Q: A tryptophan stands out in the binding site of the target, the ATP-dependent Clp protease adaptor protein ClpS.

The target sequence is: MTGAGVSQPSILEETEVRPRRNDGPWKVVLWDDDFHTYEYVIEMLMDVCQMPWEKAFQHAVEVDTKKKTIVFSGELEHAEFVHERILNYGPDPRMSSSKGSMTATLEQ

The starting minibinder is: LKAFNPGNPEESLMRSAKRFVENASREALEEFLGIFEDMHRDFVTKGGASDDFILVIAMPIEVIRRQLQ

Here is the predicted structure of the unmutated complex.
């Protein structure tokens, strides 16, 4: 190696270093449905996103009225963790029609 | 979303709102009262909101107002 490192990365095999992955915030978006309650959203957001009750309540209202709400914005790895936690949180025990978690998407 | 027993004062939404209000500073209560009142006004004026939906929005407003009396 003629330099301290690769002066021109021929790292095509490291394709996971994508030029389109910028440092802009990654967002986790929670989507409305008819199979979860306000109580579920509040409890889940307080647990998953570490937010205080009043913020979780505002998000629950927003998702109900605007069909979606951004519950996290930040670094990709942290956004991926939050996204997975939401998708694995499970059904709302208050509703027999609830068969699983709410829908969430990871967006930039 | 669905409201689970929104009119029952013994249920989780009313109870959690009371816990928040009892533990919040006066400054926080005044800030959140303003936010919730604006939300409530917007939803009432848009029309088409269900009775359950209106109750969910009104609960923190009433709890905060009572605390600030």
């Amino acid at each position: 190696m003629t330099g301290a490192g690769v002066s021109q990365p021929s790292i095509l095999e490291e394709t996971e270093v994508r030029p389109r992955r910028n440092d802009g915030p990654w967002k986790v978006v929670l989507w409305d449905d008819d199979f979860h309650t306000y109580e579920y959203v509040i409890e889940m957001l307080m647990d998953v996103c570490q937010m205080p009750w009043e913020k979780a309540f505002q998000h629950a209202v927003e998702v109900d009225t605007k069909k979606k709400t951004i519950v996290f914005s930040g670094e990709l790895e942290h956004a991926e963790f939050v996204h997975e936690r939401i998708l694995n949180y499970g059904p709302d025990p208050r509703m027999s029609s609830s068969k699983g978690s709410m829908t969430a998407t990871l967006e930039q | 979303l669905k409201a689970f027993n929104p009119g029952n004062p013994e249920e989780s939404l009313m109870r959690s709102a009371k816990r928040f209000v009892e533990n919040a500073s006066r400054e926080a209560l005044e800030e959140f009262l303003g936010i919730f009142e604006d939300m409530h006004r917007d939803f009432v004026t848009k029309g088409g909101a269900s009775d359950d939906f209106i109750l969910v929005i009104a609960m923190p407003i009433e709890v905060i107002r009572r605390q600030l009396q």

How do they meet?

A: That tryptophan, target W53, lies against the binder's first helix. The other two helices cover target F57, V61 and T65, while binder L1 occupies a pocket beside target D32 and H36. All structures and outcomes here are computed, and only experiments could confirm them. Each step alters the incumbent, the best design so far.

Q: Binder A17 rests on target W53. What does A17K do?

A: It is predicted to weaken binding and is dropped. No reliable pose emerges; lysine may be too long for the space beside the ring.

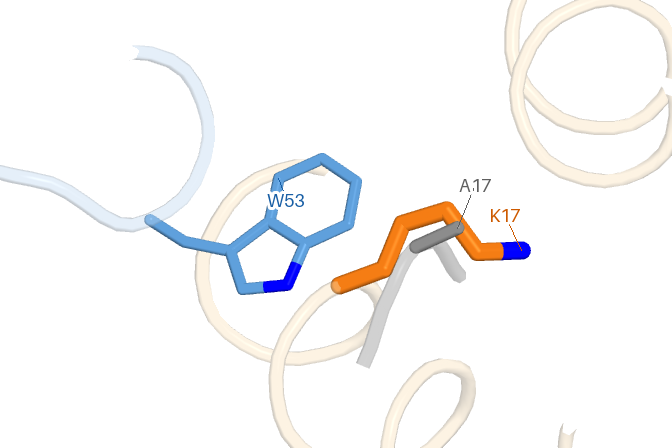
A17K beside target W53, with the old side chain gray, the new one orange and the target blue. These views use one predicted model apiece and draw its polar contacts as dashes; the text counts only contacts that most of the models share.

Q: And K2A/S16W/M39H? Binder K2 makes backbone hydrogen bonds with target H36 and Y38 and touches M95. S16 hydrogen-bonds to target W53, and M39 grazes target Q58 and V61.

A: The variant ranks worse, so the incumbent stays. Its placement is uncertain. A bulky tryptophan could crowd target W53, but no single change can be blamed.

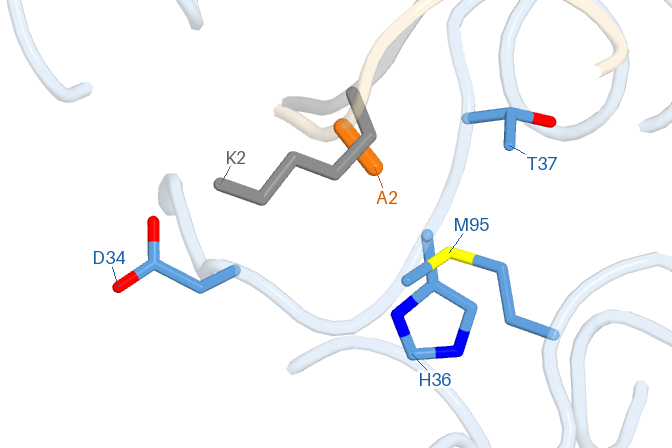
K2A with target D34, H36, T37 and M95.

Q: What about F4S, where the ring lies against target R94?

A: Predicted affinity is about level, and F4 stays. Serine hydrogen-bonds to target E39, perhaps offsetting the lost packing.

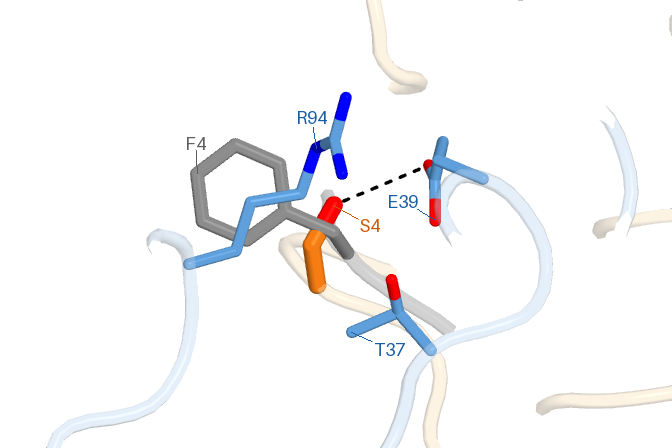
F4S with target T37, E39 and R94.

Q: L1 sits among target H36, Y38, V41, A60, V63 and D64, its backbone hydrogen-bonded to D32, D33 and D64. How does L1N fare?

A: Predicted affinity decreases, so leucine remains. The binder has no dependable pose, plausibly because a polar amide suits this largely hydrophobic pocket poorly.

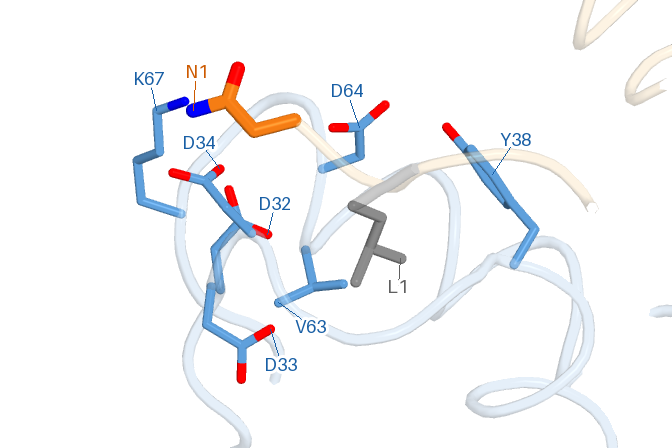
L1N with target residues including D32, D33, Y38 and D64.

Q: Binder F53 touches target T65. What follows from F53L?

A: This variant is predicted to bind more tightly and becomes the incumbent. Leucine keeps that contact, binder F36 gains target E54, and S16 loses its packing against target W53. The smaller hydrophobic side chain may fit more easily.

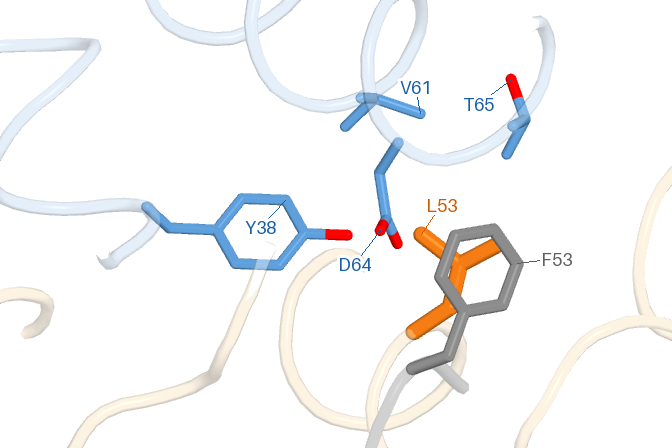
F53L with target Y38, V61, D64 and T65.

Q: And F43M, where phenylalanine covers target V61 and T65?

A: It ranks worse and is set aside. Methionine only skims both residues, although binder S16 and I57 gain contacts elsewhere. The broad ring probably covers this patch better than a flexible chain.

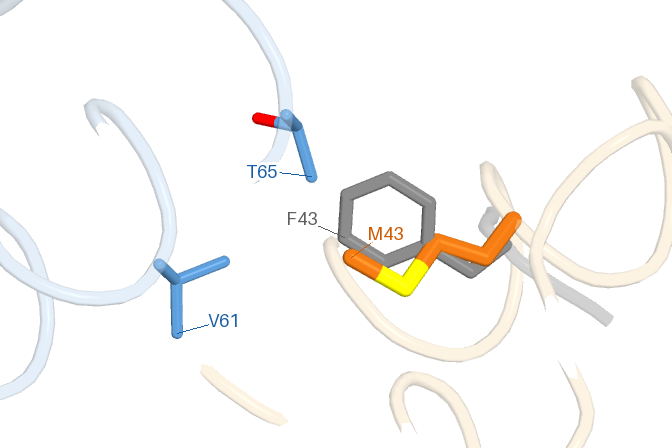
F43M with target V61 and T65.

Q: Binder L53 leans on target T65. What happens with L53E?

A: Binding is predicted to weaken, and leucine is kept. Glutamate still reaches T65, and binder N5 gains target R94, but the new carboxylate lies near target D64, which likely repels it.

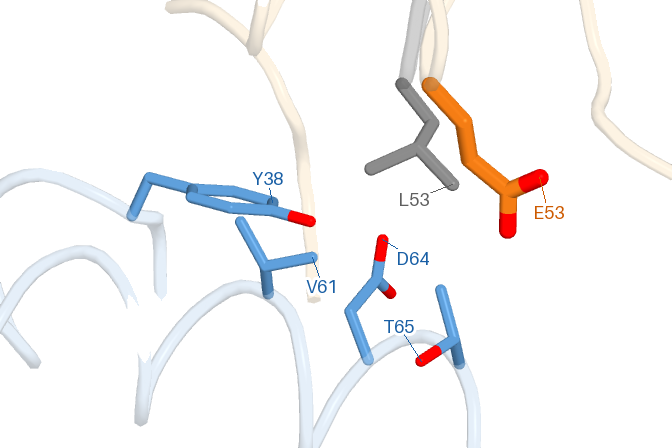
L53E with target Y38, V61, D64 and T65.

Q: S12 hydrogen-bonds to target E39. How does S12A compare?

A: Predicted affinity increases greatly, giving a new incumbent. Alanine simply rests against E39. An exposed hydrogen bond may be worth little in competition with water, and alanine favors helices, but the contacts do not explain so large a gain.

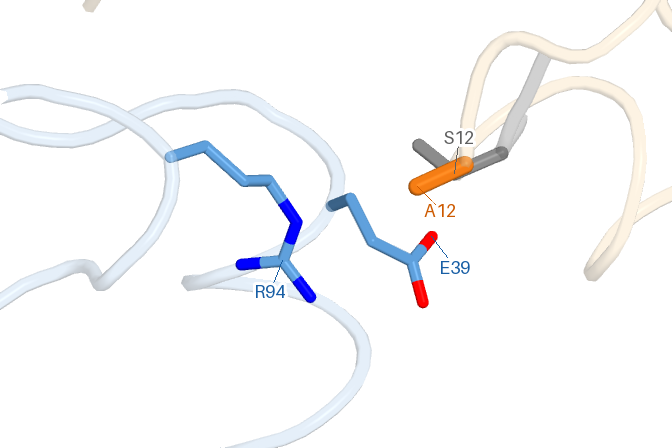
S12A with target E39 and R94.

Q: What of A3L/A12S/F36L? A3 grazes target Y38, A12 touches target E39, and F36 spans target W53, E54 and F57.

A: It ranks about the same and is not adopted. L3 and S12 make only glancing contact. L36 keeps just target F57, while binder F32 gains target W53 and Q58, so gains and losses may cancel.

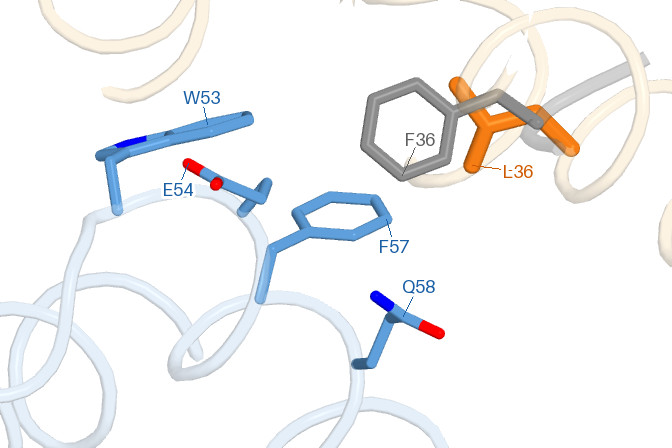
F36L with target W53, E54, F57 and Q58.

Q: And A3L alone, at the edge of target Y38?

A: It is predicted to bind far more weakly, so the incumbent stands. Leucine still hardly reaches Y38, and binder L13 gains target F57. Neither observation accounts for the drop.

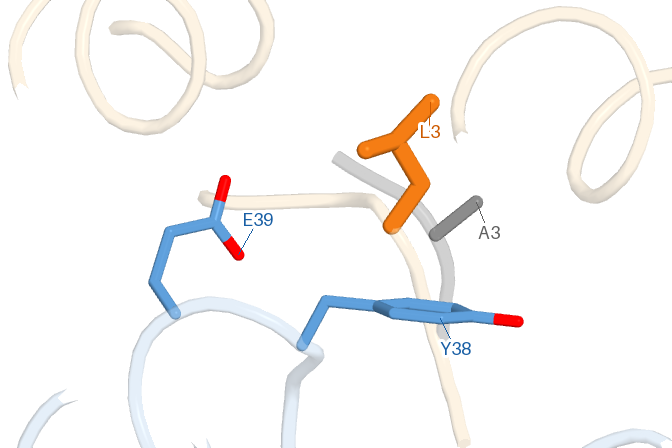
A3L with target Y38 and E39.

Q: How about L13Y/L53S/I57W? L13 brushes target Y38, E39, I42 and W53, while L53 meets target T65 and I57 meets target V61.

A: Predicted affinity decreases sharply, and the set is discarded. No trustworthy pose results. Larger aromatics may crowd the interface while serine removes hydrophobic surface, but their effects cannot be separated.

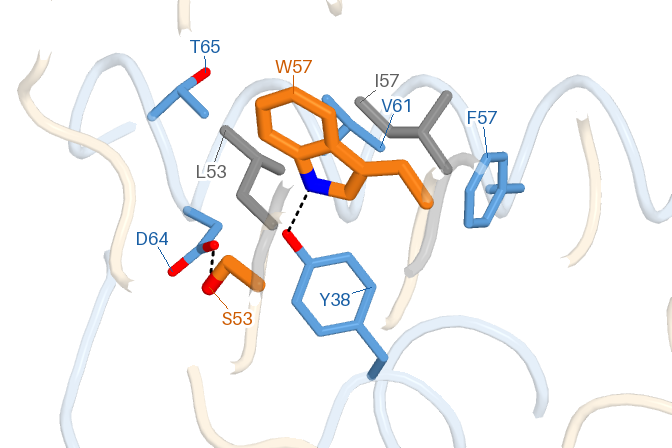
I57W and L53S with target Y38, F57, V61, D64 and T65.

Q: In the incumbent, F4 has no lasting target contact. What does F4L do?

A: It ranks worse and is left out. Leucine reaches target T37 and R94, while binder L53 moves from target T65 to Y38 and V61. These contacts offer no clear cause.

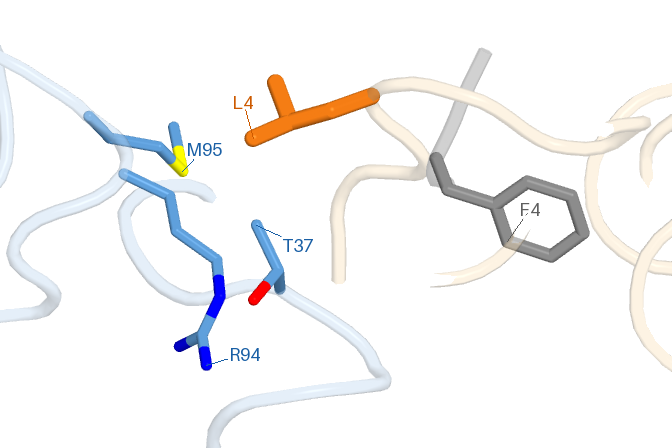
F4L with target T37, R94 and M95.

Q: Binder P60 sits against target W53 and F57. And P60I?

A: Predicted binding is essentially unchanged, so proline stays. Isoleucine retains only F57. Elsewhere, binder L13 gains target F57 and F36 loses target W53, among other shifts that may balance out.

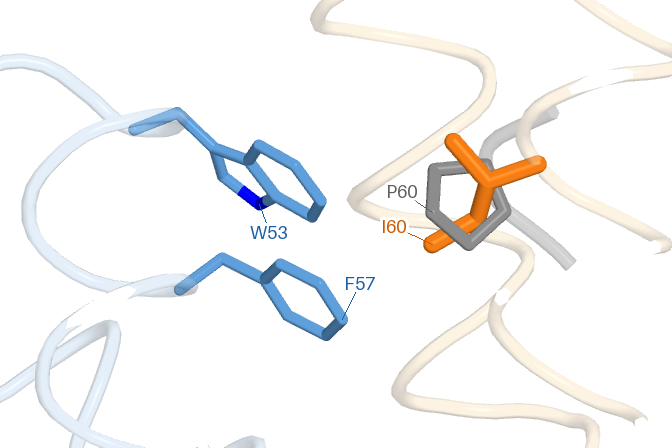
P60I with target W53 and F57.

Q: Suppose the step is A3L/F4L/F36L. A3 skims target Y38, F4 lacks a steady partner, and F36 contacts target W53, E54 and F57.

A: Together they are predicted to strengthen binding, and all are carried forward. L3 now settles on target Y38, L4 on target T37 and R94, and L36 on target F57. Binder F32 gains target W53 and Q58. Since A3L and F4L each rank worse alone, the changes appear to depend on one another, perhaps through repacking around the smaller L36.

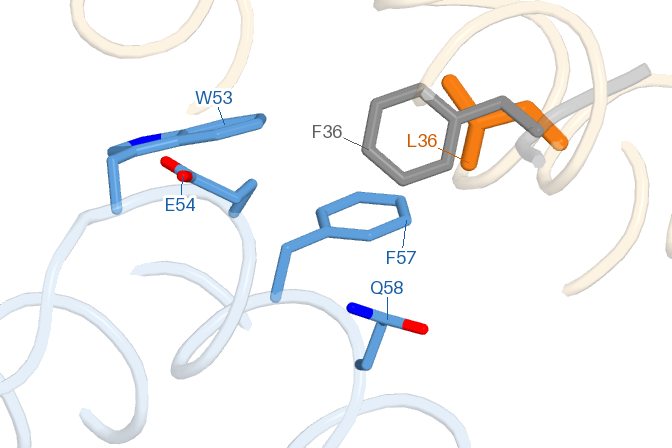
F36L with target W53, E54, F57 and Q58.

Q: What about A12S/M39E/P60I? A12 now touches target E39 and R94, M39 touches target V61, and P60 touches target W53 and F57.

A: Predicted affinity increases, making this the incumbent. S12 hydrogen-bonds to target E39, the binder's new E39 scarcely reaches target V61, and I60 keeps target F57. Binder L1 gains target D64 and K2 gains target T37. A closer fit at the N-terminus might outweigh binder V56 losing its contacts and E11 approaching the like-charged target E39, but no individual change earns the credit.

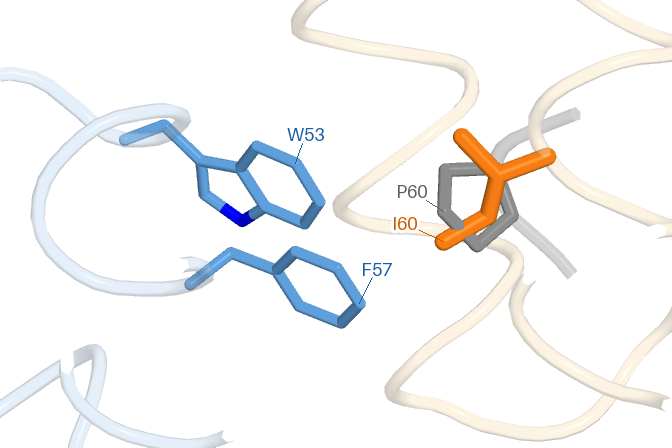
P60I with target W53 and F57.

Q: F20 lies against target W53 and E54. How does F20W rank?

A: About level, and phenylalanine is retained. Tryptophan keeps both contacts and adds a hydrogen bond to E54, which may merely replace one with water.

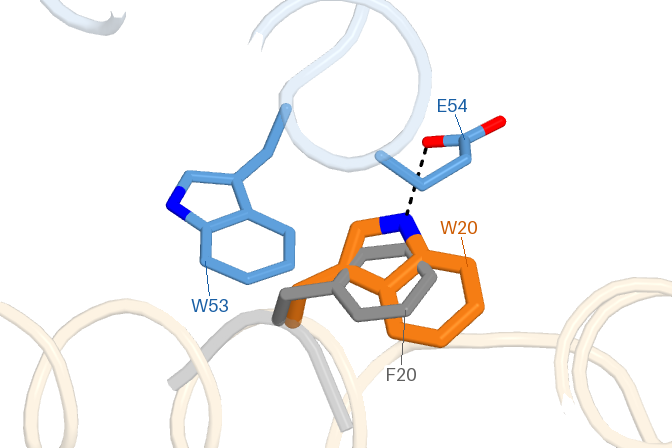
F20W with target W53 and E54.

Q: And L13E/F32R/L36V? L13 contacts target Y38 and E39, with a backbone hydrogen bond to the latter. F32 spans target W53, E54, F57 and Q58, and L36 meets target F57.

A: This is predicted to weaken binding greatly, and the incumbent holds. E13 keeps only target Y38, R32 keeps only target E54, and V36 has no stable contact. Lost hydrophobic cover over the target's aromatic rings is a likely shared cause.

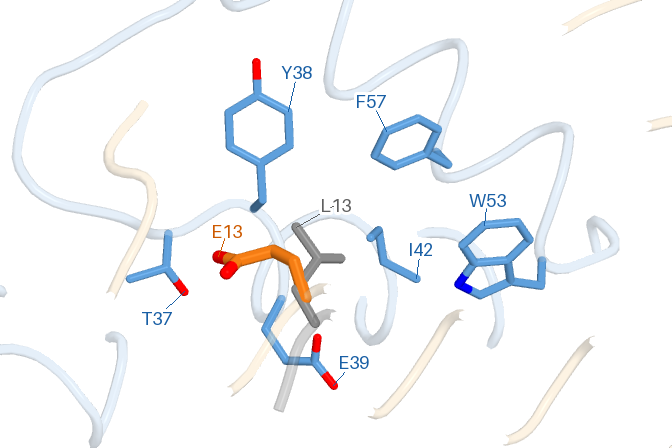
L13E with target T37, Y38, E39, I42, W53 and F57.

Q: What does L1H/F32H/L36V do? L1 fills its pocket, F32 covers the patch around target W53, and L36 touches target F57.

A: The variant ranks far worse and is rejected. The pose shifts: H1 has only a backbone hydrogen bond to target D64, and K2 loses its backbone bonds with target H36 and Y38. H32 touches target W53 and hydrogen-bonds to E54, while V36 makes faint contact. Losing the pocket anchor probably matters, though this step does not isolate it.

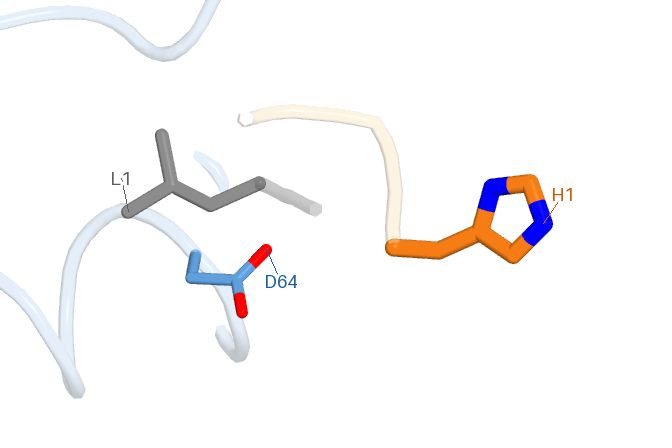
L1H with target D64, the old binder laid onto the new pose.

Q: Which design ranks best overall?

A: The one carrying A3L/F4L/F36L/M39E/F53L/P60I, which is predicted to bind far more tightly than the start and has a confidently modelled interface.

Its sequence is: LKLLNPGNPEESLMRSAKRFVENASREALEEFLGILEDEHRDFVTKGGASDDLILVIAMIIEVIRRQLQ

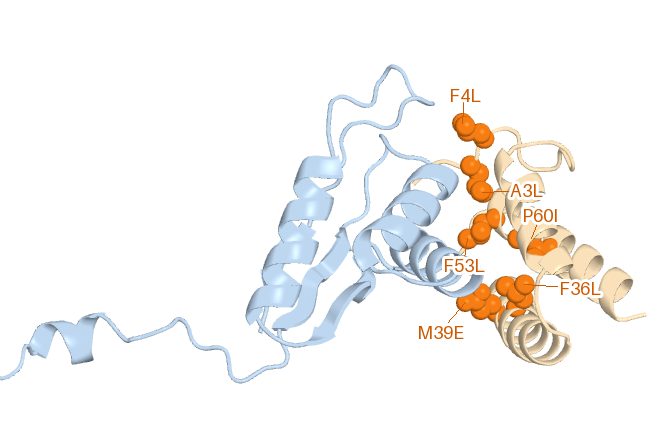
The whole complex, with the target pale blue, the binder pale orange and side chains that differ from the start as orange spheres.

Q: What does this target want from a binder?

A: The predictions favor an N-terminal leucine in the pocket, held by backbone hydrogen bonds from L1 to target D32 and D33, and from K2 to target H36 and Y38. Around target W53 and F57, they favor a small residue at binder position 17 and hydrophobic ones at 20, 32, 36 and 60. Near target V61, they prefer an aromatic ring at binder 43 and leucine at 53. Leucines at binder 3 and 4 are favored only in combination with F36L, and the choice of alanine or serine at 12 may also depend on context.

They disfavor a polar first residue, lysine at binder 17, an acid beside target D64, and sets of changes that strip hydrophobic cover from the target's rings. An extra hydrogen bond alone brings no assured gain in predicted affinity.